One arginine stood out at this site. It sat on a helix of the target, the small subunit of exodeoxyribonuclease VII from a candidate-phylum bacterium, and four light-chain residues of the starting antibody converged on it: a phenylalanine, a serine and two glutamates. Most of the surface facing the heavy chain was acidic. Every structure and every effect on binding described here was computed by a model; they are likely, but none has been tested in the laboratory.

Target sequence: MSEEQISYNEVLDELKAILEDIRDQNIDVDKLATKVKRARELINICEQRIKKAKMEVEEVIKNSSKQEVGKKERMD

Starting antibody, heavy and light variable domains: VH: QVQLVQSGAEVKKPGASVKVSCKASGYTFTDYKMNWVRQAPGQGLEWIGWIDPSSGSTKYNEKFKGRVTMTRDTSISTAYMELSRLRSDDTAVYYCATNTTKSARLLGYWGQGTLVTVSS VL: DIQMTQSPSSLSASVGDRVTITCKASQNVYFFLAWFQQKPGKAPKALIYSAEELLSGVPSRFSGSGSGTDFTLTISSLQPEDFATYYCQQAYSLPFTFGQGTKLEIK

This is the structural model for those sequences.
Amino acid sequence: MSEEQISYNEVLDELKAILEDIRDQNIDVDKLATKVKRARELINICEQRIKKAKMEVEEVIKNSSKQEVGKKERMD
Amino acid sequence: QVQLVQSGAEVKKPGASVKVSCKASGYTFTDYKMNWVRQAPGQGLEWIGWIDPSSGSTKYNEKFKGRVTMTRDTSISTAYMELSRLRSDDTAVYYCATNTTKSARLLGYWGQGTLVTVSS
Amino acid sequence: DIQMTQSPSSLSASVGDRVTITCKASQNVYFFLAWFQQKPGKAPKALIYSAEELLSGVPSRFSGSGSGTDFTLTISSLQPEDFATYYCQQAYSLPFTFGQGTKLEIK
Repeated sequence: MSEEQISYNEVLDELKAILEDIRDQNIDVDKLATKVKRARELINICEQRIKKAKMEVEEVIKNSSKQEVGKKERMD
Repeated sequence: QVQLVQSGAEVKKPGASVKVSCKASGYTFTDYKMNWVRQAPGQGLEWIGWIDPSSGSTKYNEKFKGRVTMTRDTSISTAYMELSRLRSDDTAVYYCATNTTKSARLLGYWGQGTLVTVSS
Repeated sequence: DIQMTQSPSSLSASVGDRVTITCKASQNVYFFLAWFQQKPGKAPKALIYSAEELLSGVPSRFSGSGSGTDFTLTISSLQPEDFATYYCQQAYSLPFTFGQGTKLEIK
């Protein structure tokens, strides 16, 4: 609540940097496995941020729907 | 080639304010956040906050909220940190530090430090 | 705030020794962990970022390892110029927080 974790955009920047390192033709093969592991960790963080954002949006929509008087005619 | 040069030492009385400057060279000032970190004598390091020089947007450690203001002047590549209502336990060396392109949160380059002494 | 705890608080070692310093985070910081060296009267100098990535110009005798909450800095063959205080720092969550430091003295 009082702490601010690394942002989605910051994680994307870290991931881009790792991908540039992997594309370097002089990359040390022994370090490749570590960089791939880190890319997977960063992707995992991105997924958790998206999941959290989706839940927060759903909560806002739920609260707004509770405030609306019960008239909803949607063509769907 | 990256260089951060800070303003000189300051002696202040309790209740005063201090404004420390940090002039950057050797890189594009507006591309990287400028961090401020302090160290009380014989003690460890404490992050104060950062400013994004391109937008002027700031993030502060809650411990300093209400007493710290970070600004910058992009025309002279200089960042500033002002700490108000000084107390004796604010005596410390204050550092500016910036990150590199490889990691947005790495404190890779540091200024030489500015000693701020708060005493009656 | 994420608390960073270093062990030991101080140690003495001889030139040529292998030295290990540990850092524990109170919460998962993944690999967002940096190590710094600070000599008296000087600003901290970054050695390692992302737990084990050596910065350019840092001697290869320095290495880092770990992820999550447990991290280690190793100096494989201690040199006279390595006496200093070492700090870990997590960069996952704001505020950034540092360990209390480990003072390394050379016998």

Residues are numbered sequentially along each chain. The arginine is target R38. Light F31 lay against it, light S50 held it through a backbone hydrogen bond, and light E52 and E53 formed salt bridges with it. Across the site, heavy K102 paired with target D21, heavy R105 with E10 and heavy K59 with E4. Light F32 filled a greasy patch formed by I6, L42 and I45, while light Y92 and L94 ran along the target loop at E4 to I6.

## Round 1: heavy K33R, T101R and A104L

The starting antibody was the first working design. Together, these three mutations were predicted to be neutral, so none was carried forward. Heavy K33, in CDR-H1, had only grazed target E10; R33 formed a salt bridge with it. In CDR-H3, R101 came near A17 and D24 without a firm contact, where T101 had made none. L104 lay against D13 and kept the backbone hydrogen bond to E14 that A104 had made. Light F32 lost its packing against E14. The contacts do not explain why the gains failed to add up.

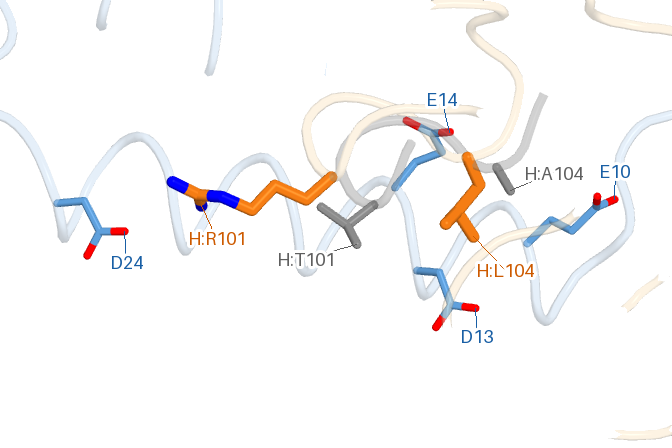
Heavy A104L and T101R near target E10, D13, E14 and D24, with the old side chains in gray, the new ones in orange and the target's residues in blue. Each close-up shows one of several predicted models, with close polar atoms joined by dashes; the description keeps to bonds found in a majority of the models.

## Round 2: heavy R105M, light S93I and L94S

This set was predicted to weaken binding, and the working design stayed as it was. Heavy R105, in CDR-H3, had rested on target I6 and paired with E10. In CDR-L3, light S93 had hovered near E3, E4 and Q5, while L94 lay against E4 and shared a backbone-to-backbone hydrogen bond with it. The model gave no reliable placement for any of the three replacements. Methionine carries no charge, so losing the partner of E10 probably contributed, though the round cannot separate the mutations.

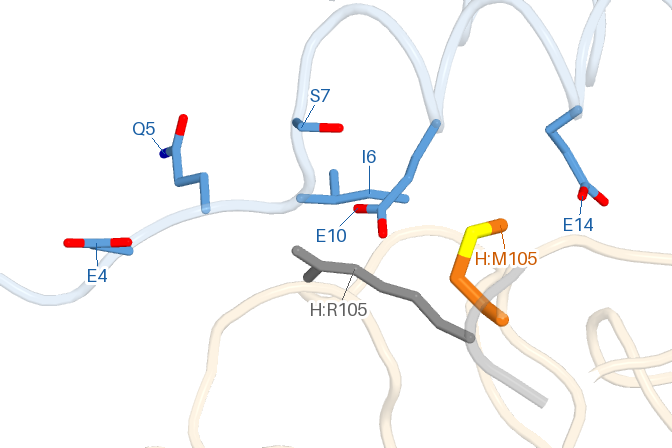
Heavy R105M near target E4, Q5, I6, S7, E10 and E14.

## Round 3: heavy T101R, light F31P and A91G

The combination was predicted to boost binding, and all three mutations entered the working design. Heavy R101 now formed salt bridges with target E20 and D21, where T101 had touched nothing steadily. In CDR-L1, light F31 had spread over R38, E41 and L42; the smaller P31 kept only E41. Light residue 91 made no steady contact before or after. Nearby, light S50 gained a hydrogen bond to E14 and packing against R38. The new charge pairs at 101 are a plausible source of the gain, but the same mutation had found no such partners in round 1, and nothing here isolates it.

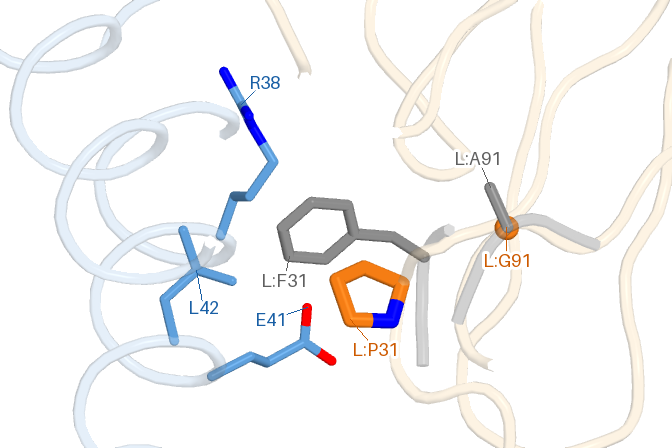
Light F31P and A91G near target R38, E41 and L42.

## Round 4: heavy S103H and R105M

This pair was predicted to diminish binding severely and was dropped. Heavy S103, in CDR-H3, had made a hydrogen bond to target E14, and its neighbor R105 had rested on I6 and bridged to E10. Neither H103 nor M105 could be placed with confidence, so the new contacts are unknown. As in round 2, methionine could not replace the positive charge facing E10, which may be part of the loss; the share due to histidine is unclear.

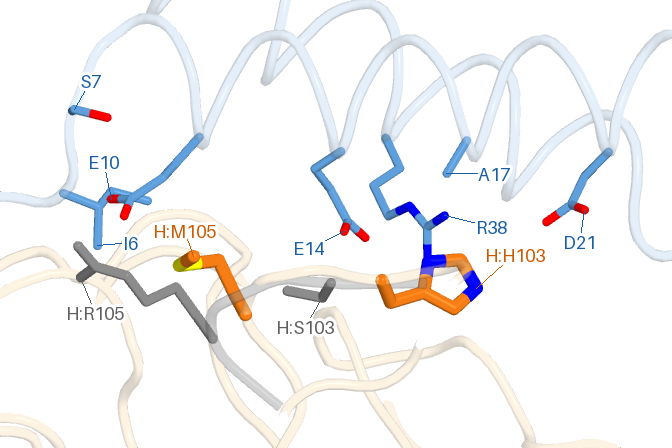
Heavy R105M and S103H near target I6, S7, E10, E14, A17, D21 and R38.

## Round 5: light P31L, S50K and S93T

Binding was predicted to be far weaker with these three mutations, and the working design was kept. Light P31 had lain against target E41. Light S50, in CDR-L2, had made hydrogen bonds to E14 and R38 and rested on R38, and light S93 had touched Q5. The model could not settle the positions of the replacements. One likely problem is that K50 would bring a second positive charge toward R38, but L31 and T93 changed at the same time.

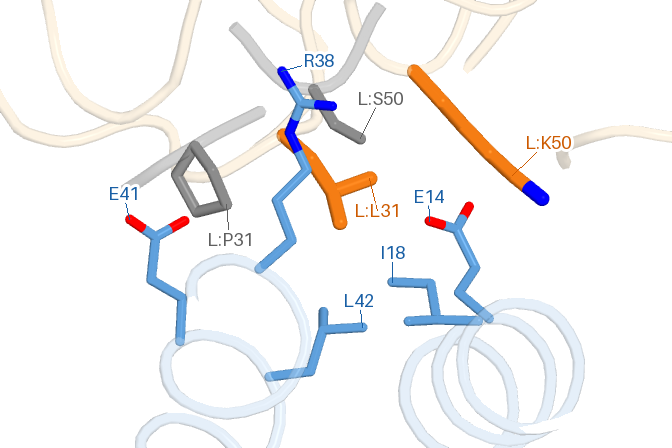
Light P31L and S50K near target E14, I18, R38, E41 and L42.

## Round 6: heavy R101N, light Y30E and S93D

The set was predicted to be strongly deleterious, and nothing was carried forward. Heavy R101 had paired with target E20 and D21, light Y30 had lain against I45, and light S93 had touched Q5. None of the new side chains had a dependable modelled position. Asparagine is neutral and cannot form the salt bridges that R101 made, which probably hurt; the two new acids on the light chain may have added to it.

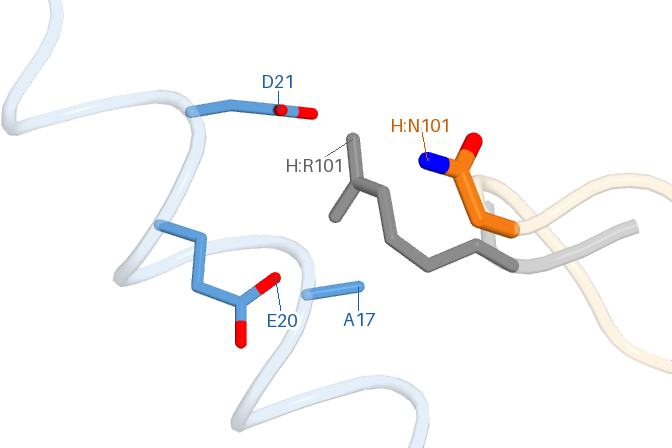
Heavy R101N laid onto the earlier design's pose, near target A17, E20 and D21.

## Round 7: heavy K33R and A104L

These two were predicted to be neutral, and the working design did not change. Heavy R33 again formed a salt bridge with target E10, where K33 had only brushed it. Heavy A104 had rested on E10; L104 reached both E10 and D13 and added a backbone hydrogen bond to E14. Against that, light S50 lost its hydrogen bond to E14. That loss may have offset the gains, but the contacts do not settle it.

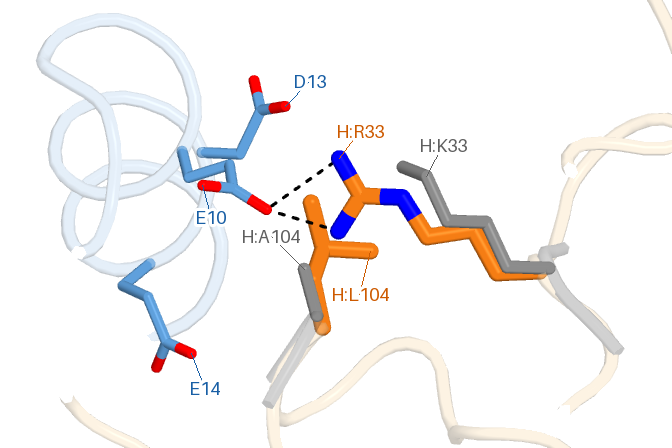
Heavy A104L and K33R near target E10, D13 and E14.

## Round 8: heavy K33R and light F96L

This pair was predicted to strengthen binding, and both mutations were carried forward. Heavy R33 made the same salt bridge with target E10 as before. Light residue 96, in CDR-L3, had no steady target contact as phenylalanine or as leucine. Elsewhere, light Y49 gained packing and a hydrogen bond to R38, while light S50 lost a hydrogen bond to it. The E10 pairing suits the site, but it had also appeared in two neutral rounds, so it cannot explain the gain alone. L96 may have acted indirectly.

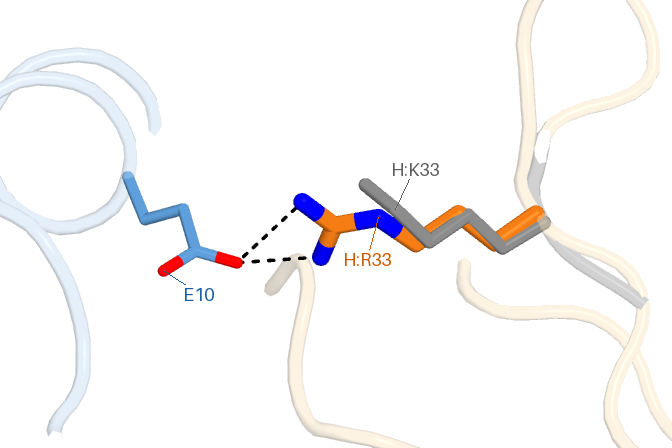
Heavy K33R near target E10.

## Round 9: heavy T100V and A104L, light L55E

Together, these mutations were predicted to be beneficial, and all three joined the working design. Heavy residue 100 and light residue 55 touched no target residue steadily, before or after. Heavy L104 lay against target E14, where A104 had lain against E10. Heavy R101 shifted: it gave up E20 and a hydrogen bond to the backbone of A17, kept D21, and gained packing and a salt bridge with E14, at the cost of sitting near the positive K35. Heavy K102 lost its salt bridge with D21. With gains and losses this mixed, the contacts do not show which mutation helped.

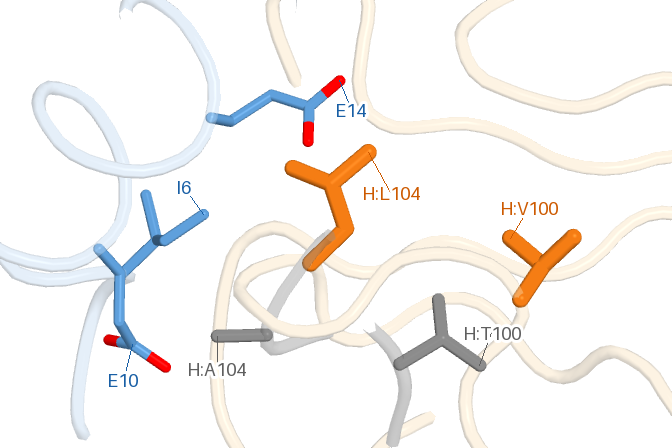
Heavy A104L and T100V near target I6, E10 and E14.

## Round 10: heavy K59H and light Q27R

The pair was predicted to weaken binding and was not kept. Heavy K59, in CDR-H2, had formed a salt bridge with target E4; H59 made only a hydrogen bond to it. Light R27 gained a salt bridge with E3, where Q27 had made no steady contact. Light Y30 moved from I45 to E41, and light P31 lost E41. Histidine is largely uncharged at neutral pH, so it was probably a poorer partner for E4, and the new bridge to E3 did not make up the difference.

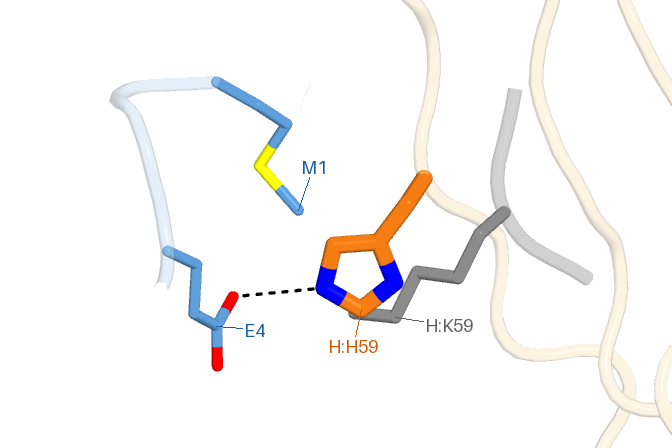
Heavy K59H near target M1 and E4.

## Round 11: heavy R101K and S103K, light S93T

This set was predicted to diminish binding by a wide margin, leaving the working design in place. Heavy R101 had bridged to target E14 and D21; K101 merely came near E14. Heavy S103 had nestled against E10, D13 and E14, but K103 kept only a backbone hydrogen bond to E14. Light T93 moved from Q5 to E3 and E4. Heavy R105 also lost its hydrogen bonds to the backbone of E4 and Q5. Since lysine is positive too, charge alone was apparently not enough in this loop.

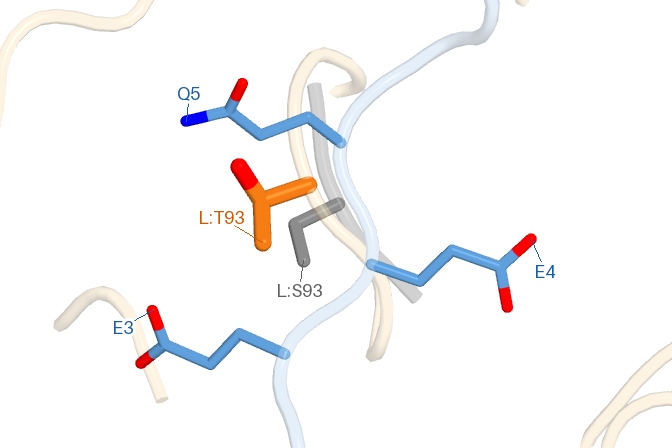
Light S93T near target E3, E4 and Q5.

## Round 12: heavy S103G, light F32Y and S50F

These three were predicted to be severely deleterious and were discarded. Heavy S103 had packed among target E10, D13 and E14. Light F32 had filled the patch of I6, L42 and I45, and light S50 had held R38 by a backbone hydrogen bond and by packing. No replacement could be positioned reliably. Tyrosine would bring a polar hydroxyl to a greasy patch, a possible cause, but glycine at 103 and the much bulkier F50 are equally open to suspicion.

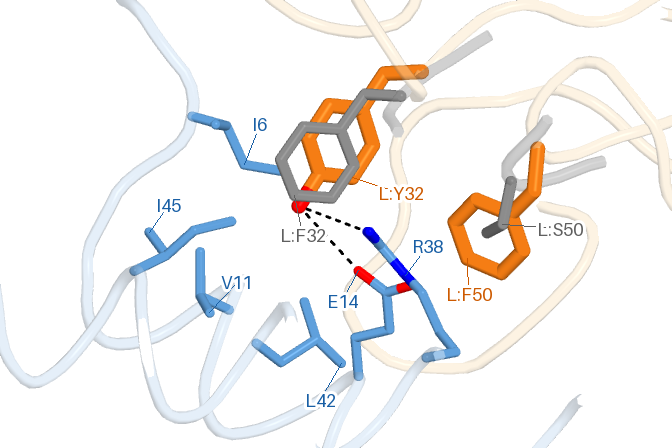
Light F32Y and S50F near target I6, V11, E14, R38, L42 and I45.

## Round 13: heavy R33E and S103R

The two mutations were predicted to weaken binding, and neither was adopted. Heavy R33 had paired with target E10; E33 made no steady contact. Heavy R103 rested on E10 and gained a salt bridge with D13, but no longer packed against E14. An acid at 33 would be repelled by E10, which probably outweighed the new bridge at 103.

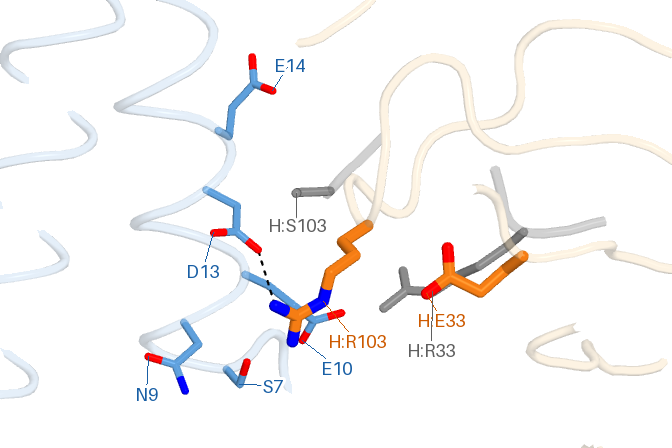
Heavy S103R and R33E near target S7, N9, E10, D13 and E14.

## Round 14: light Y30L, Y49Q and E53Y

Binding was predicted to fall sharply, and the working design stood. Light L30 still lay against target I45, as Y30 had. Light Y49 had only skimmed K35, and Q49 touched nothing steadily. Light E53 had bridged to K35 and rested on T34, despite sitting near the acidic E14; Y53 rested on T34 and R38 and made a hydrogen bond to E41. Light E52 also lost its salt bridge with R38. Neutral Y53 could not replace the charge pairing with K35, a likely part of the loss.

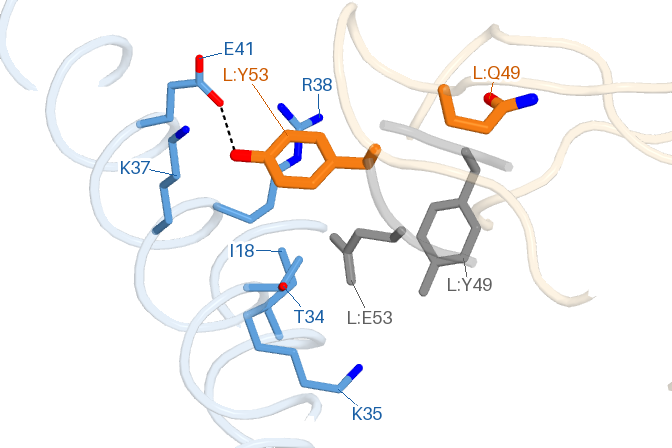
Light E53Y and Y49Q near target I18, T34, K35, K37, R38 and E41.

## Round 15: heavy R101G and light P31F

This pair was predicted to be strongly deleterious and went no further. Heavy G101 made no steady contact, so the salt bridges from R101 to target E14 and D21 vanished. Light F31 covered R38, E41 and L42, more than P31 had. Heavy S103 lost its packing against E10, D13 and E14. Removing the charged side chain at 101 was probably costly, and the wider contact from F31 did not rescue the design.

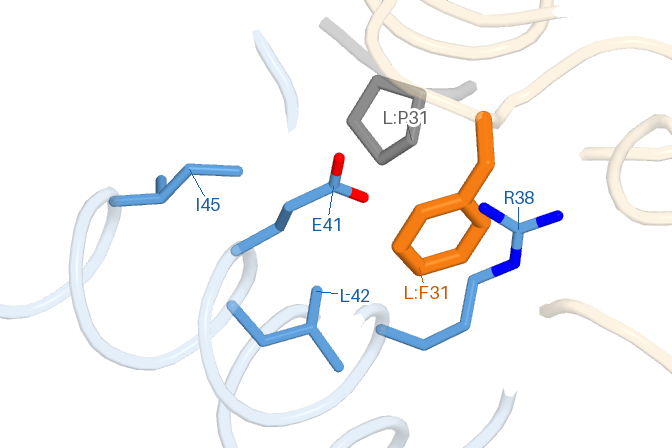
Light P31F near target R38, E41, L42 and I45.

## Round 16: heavy S103D and R105H

The predicted effect was a large loss of binding, and both mutations were rejected. Heavy D103 still rested on target E10 and D13, but now held its negative charge close to D13. Heavy R105 had bridged to E10 and made hydrogen bonds to the backbone of E4 and Q5; H105 kept I6 and a hydrogen bond to E10. Heavy R101 also lost its salt bridge with D21. Adding an acid to an acidic patch, while weakening the positive charge beside it, is a likely cause.

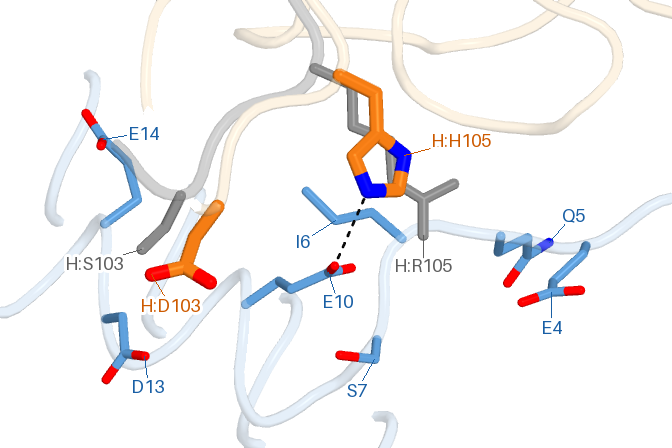
Heavy R105H and S103D near target E4, Q5, I6, S7, E10, D13 and E14.

## The design that stood at the end

The best design was the one from round 9, predicted to bind far more strongly than the starting antibody. It carried heavy K33R, T100V, T101R and A104L, and light F31P, L55E, A91G and F96L.

Final antibody, heavy and light variable domains: VH: QVQLVQSGAEVKKPGASVKVSCKASGYTFTDYRMNWVRQAPGQGLEWIGWIDPSSGSTKYNEKFKGRVTMTRDTSISTAYMELSRLRSDDTAVYYCATNVRKSLRLLGYWGQGTLVTVSS VL: DIQMTQSPSSLSASVGDRVTITCKASQNVYPFLAWFQQKPGKAPKALIYSAEELESGVPSRFSGSGSGTDFTLTISSLQPEDFATYYCQQGYSLPLTFGQGTKLEIK

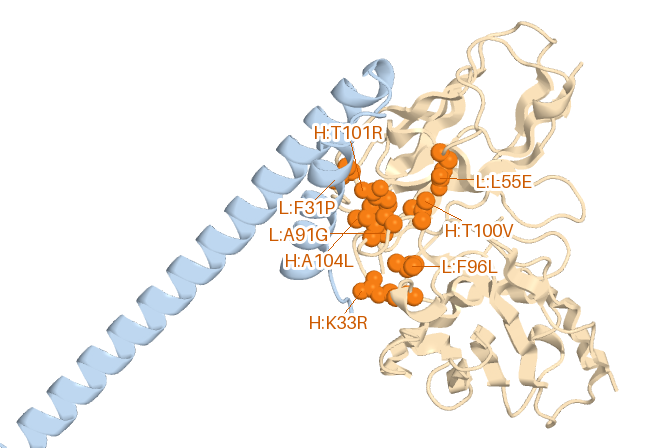
The whole final complex, with the target in pale blue, the binder in pale orange and the side chains that differ from the start as orange spheres.

## What this target wants from a binder

No mutation was ever tried alone, so these lessons describe what the predictions favor, not proven effects of single residues.

The heavy chain faced acids, and the predictions favored positive side chains there. Arginine at heavy 105 served E10 and the loop at E4 to I6; methionine, twice, and histidine appeared only in losing sets. Arginine at heavy 101 reached E14 and D21 in the final design, and asparagine, lysine and glycine all came with large losses. At heavy 33, arginine paired with E10 in neutral and improved rounds, while glutamate came with a loss. Lysine at heavy 59 suited E4 better than histidine appeared to.

Heavy 103 favored a small serine among E10, D13 and E14: histidine, lysine, glycine, arginine and aspartate all fell in losing sets. Leucine at heavy 104 was tolerated, and helpful only in company.

The light chain faced R38 and K35, and there the predictions favored acids at 52 and 53, with a small serine at 50. Phenylalanine at light 32 filled the greasy patch of I6, L42 and I45. Proline at 31 and serine at 93 outlasted their alternatives, though always in mixed sets.

What to avoid follows from the charges: acids facing E10 and D13, extra positive charge beside R38, and neutral replacements for the arginines that hold the acidic helix.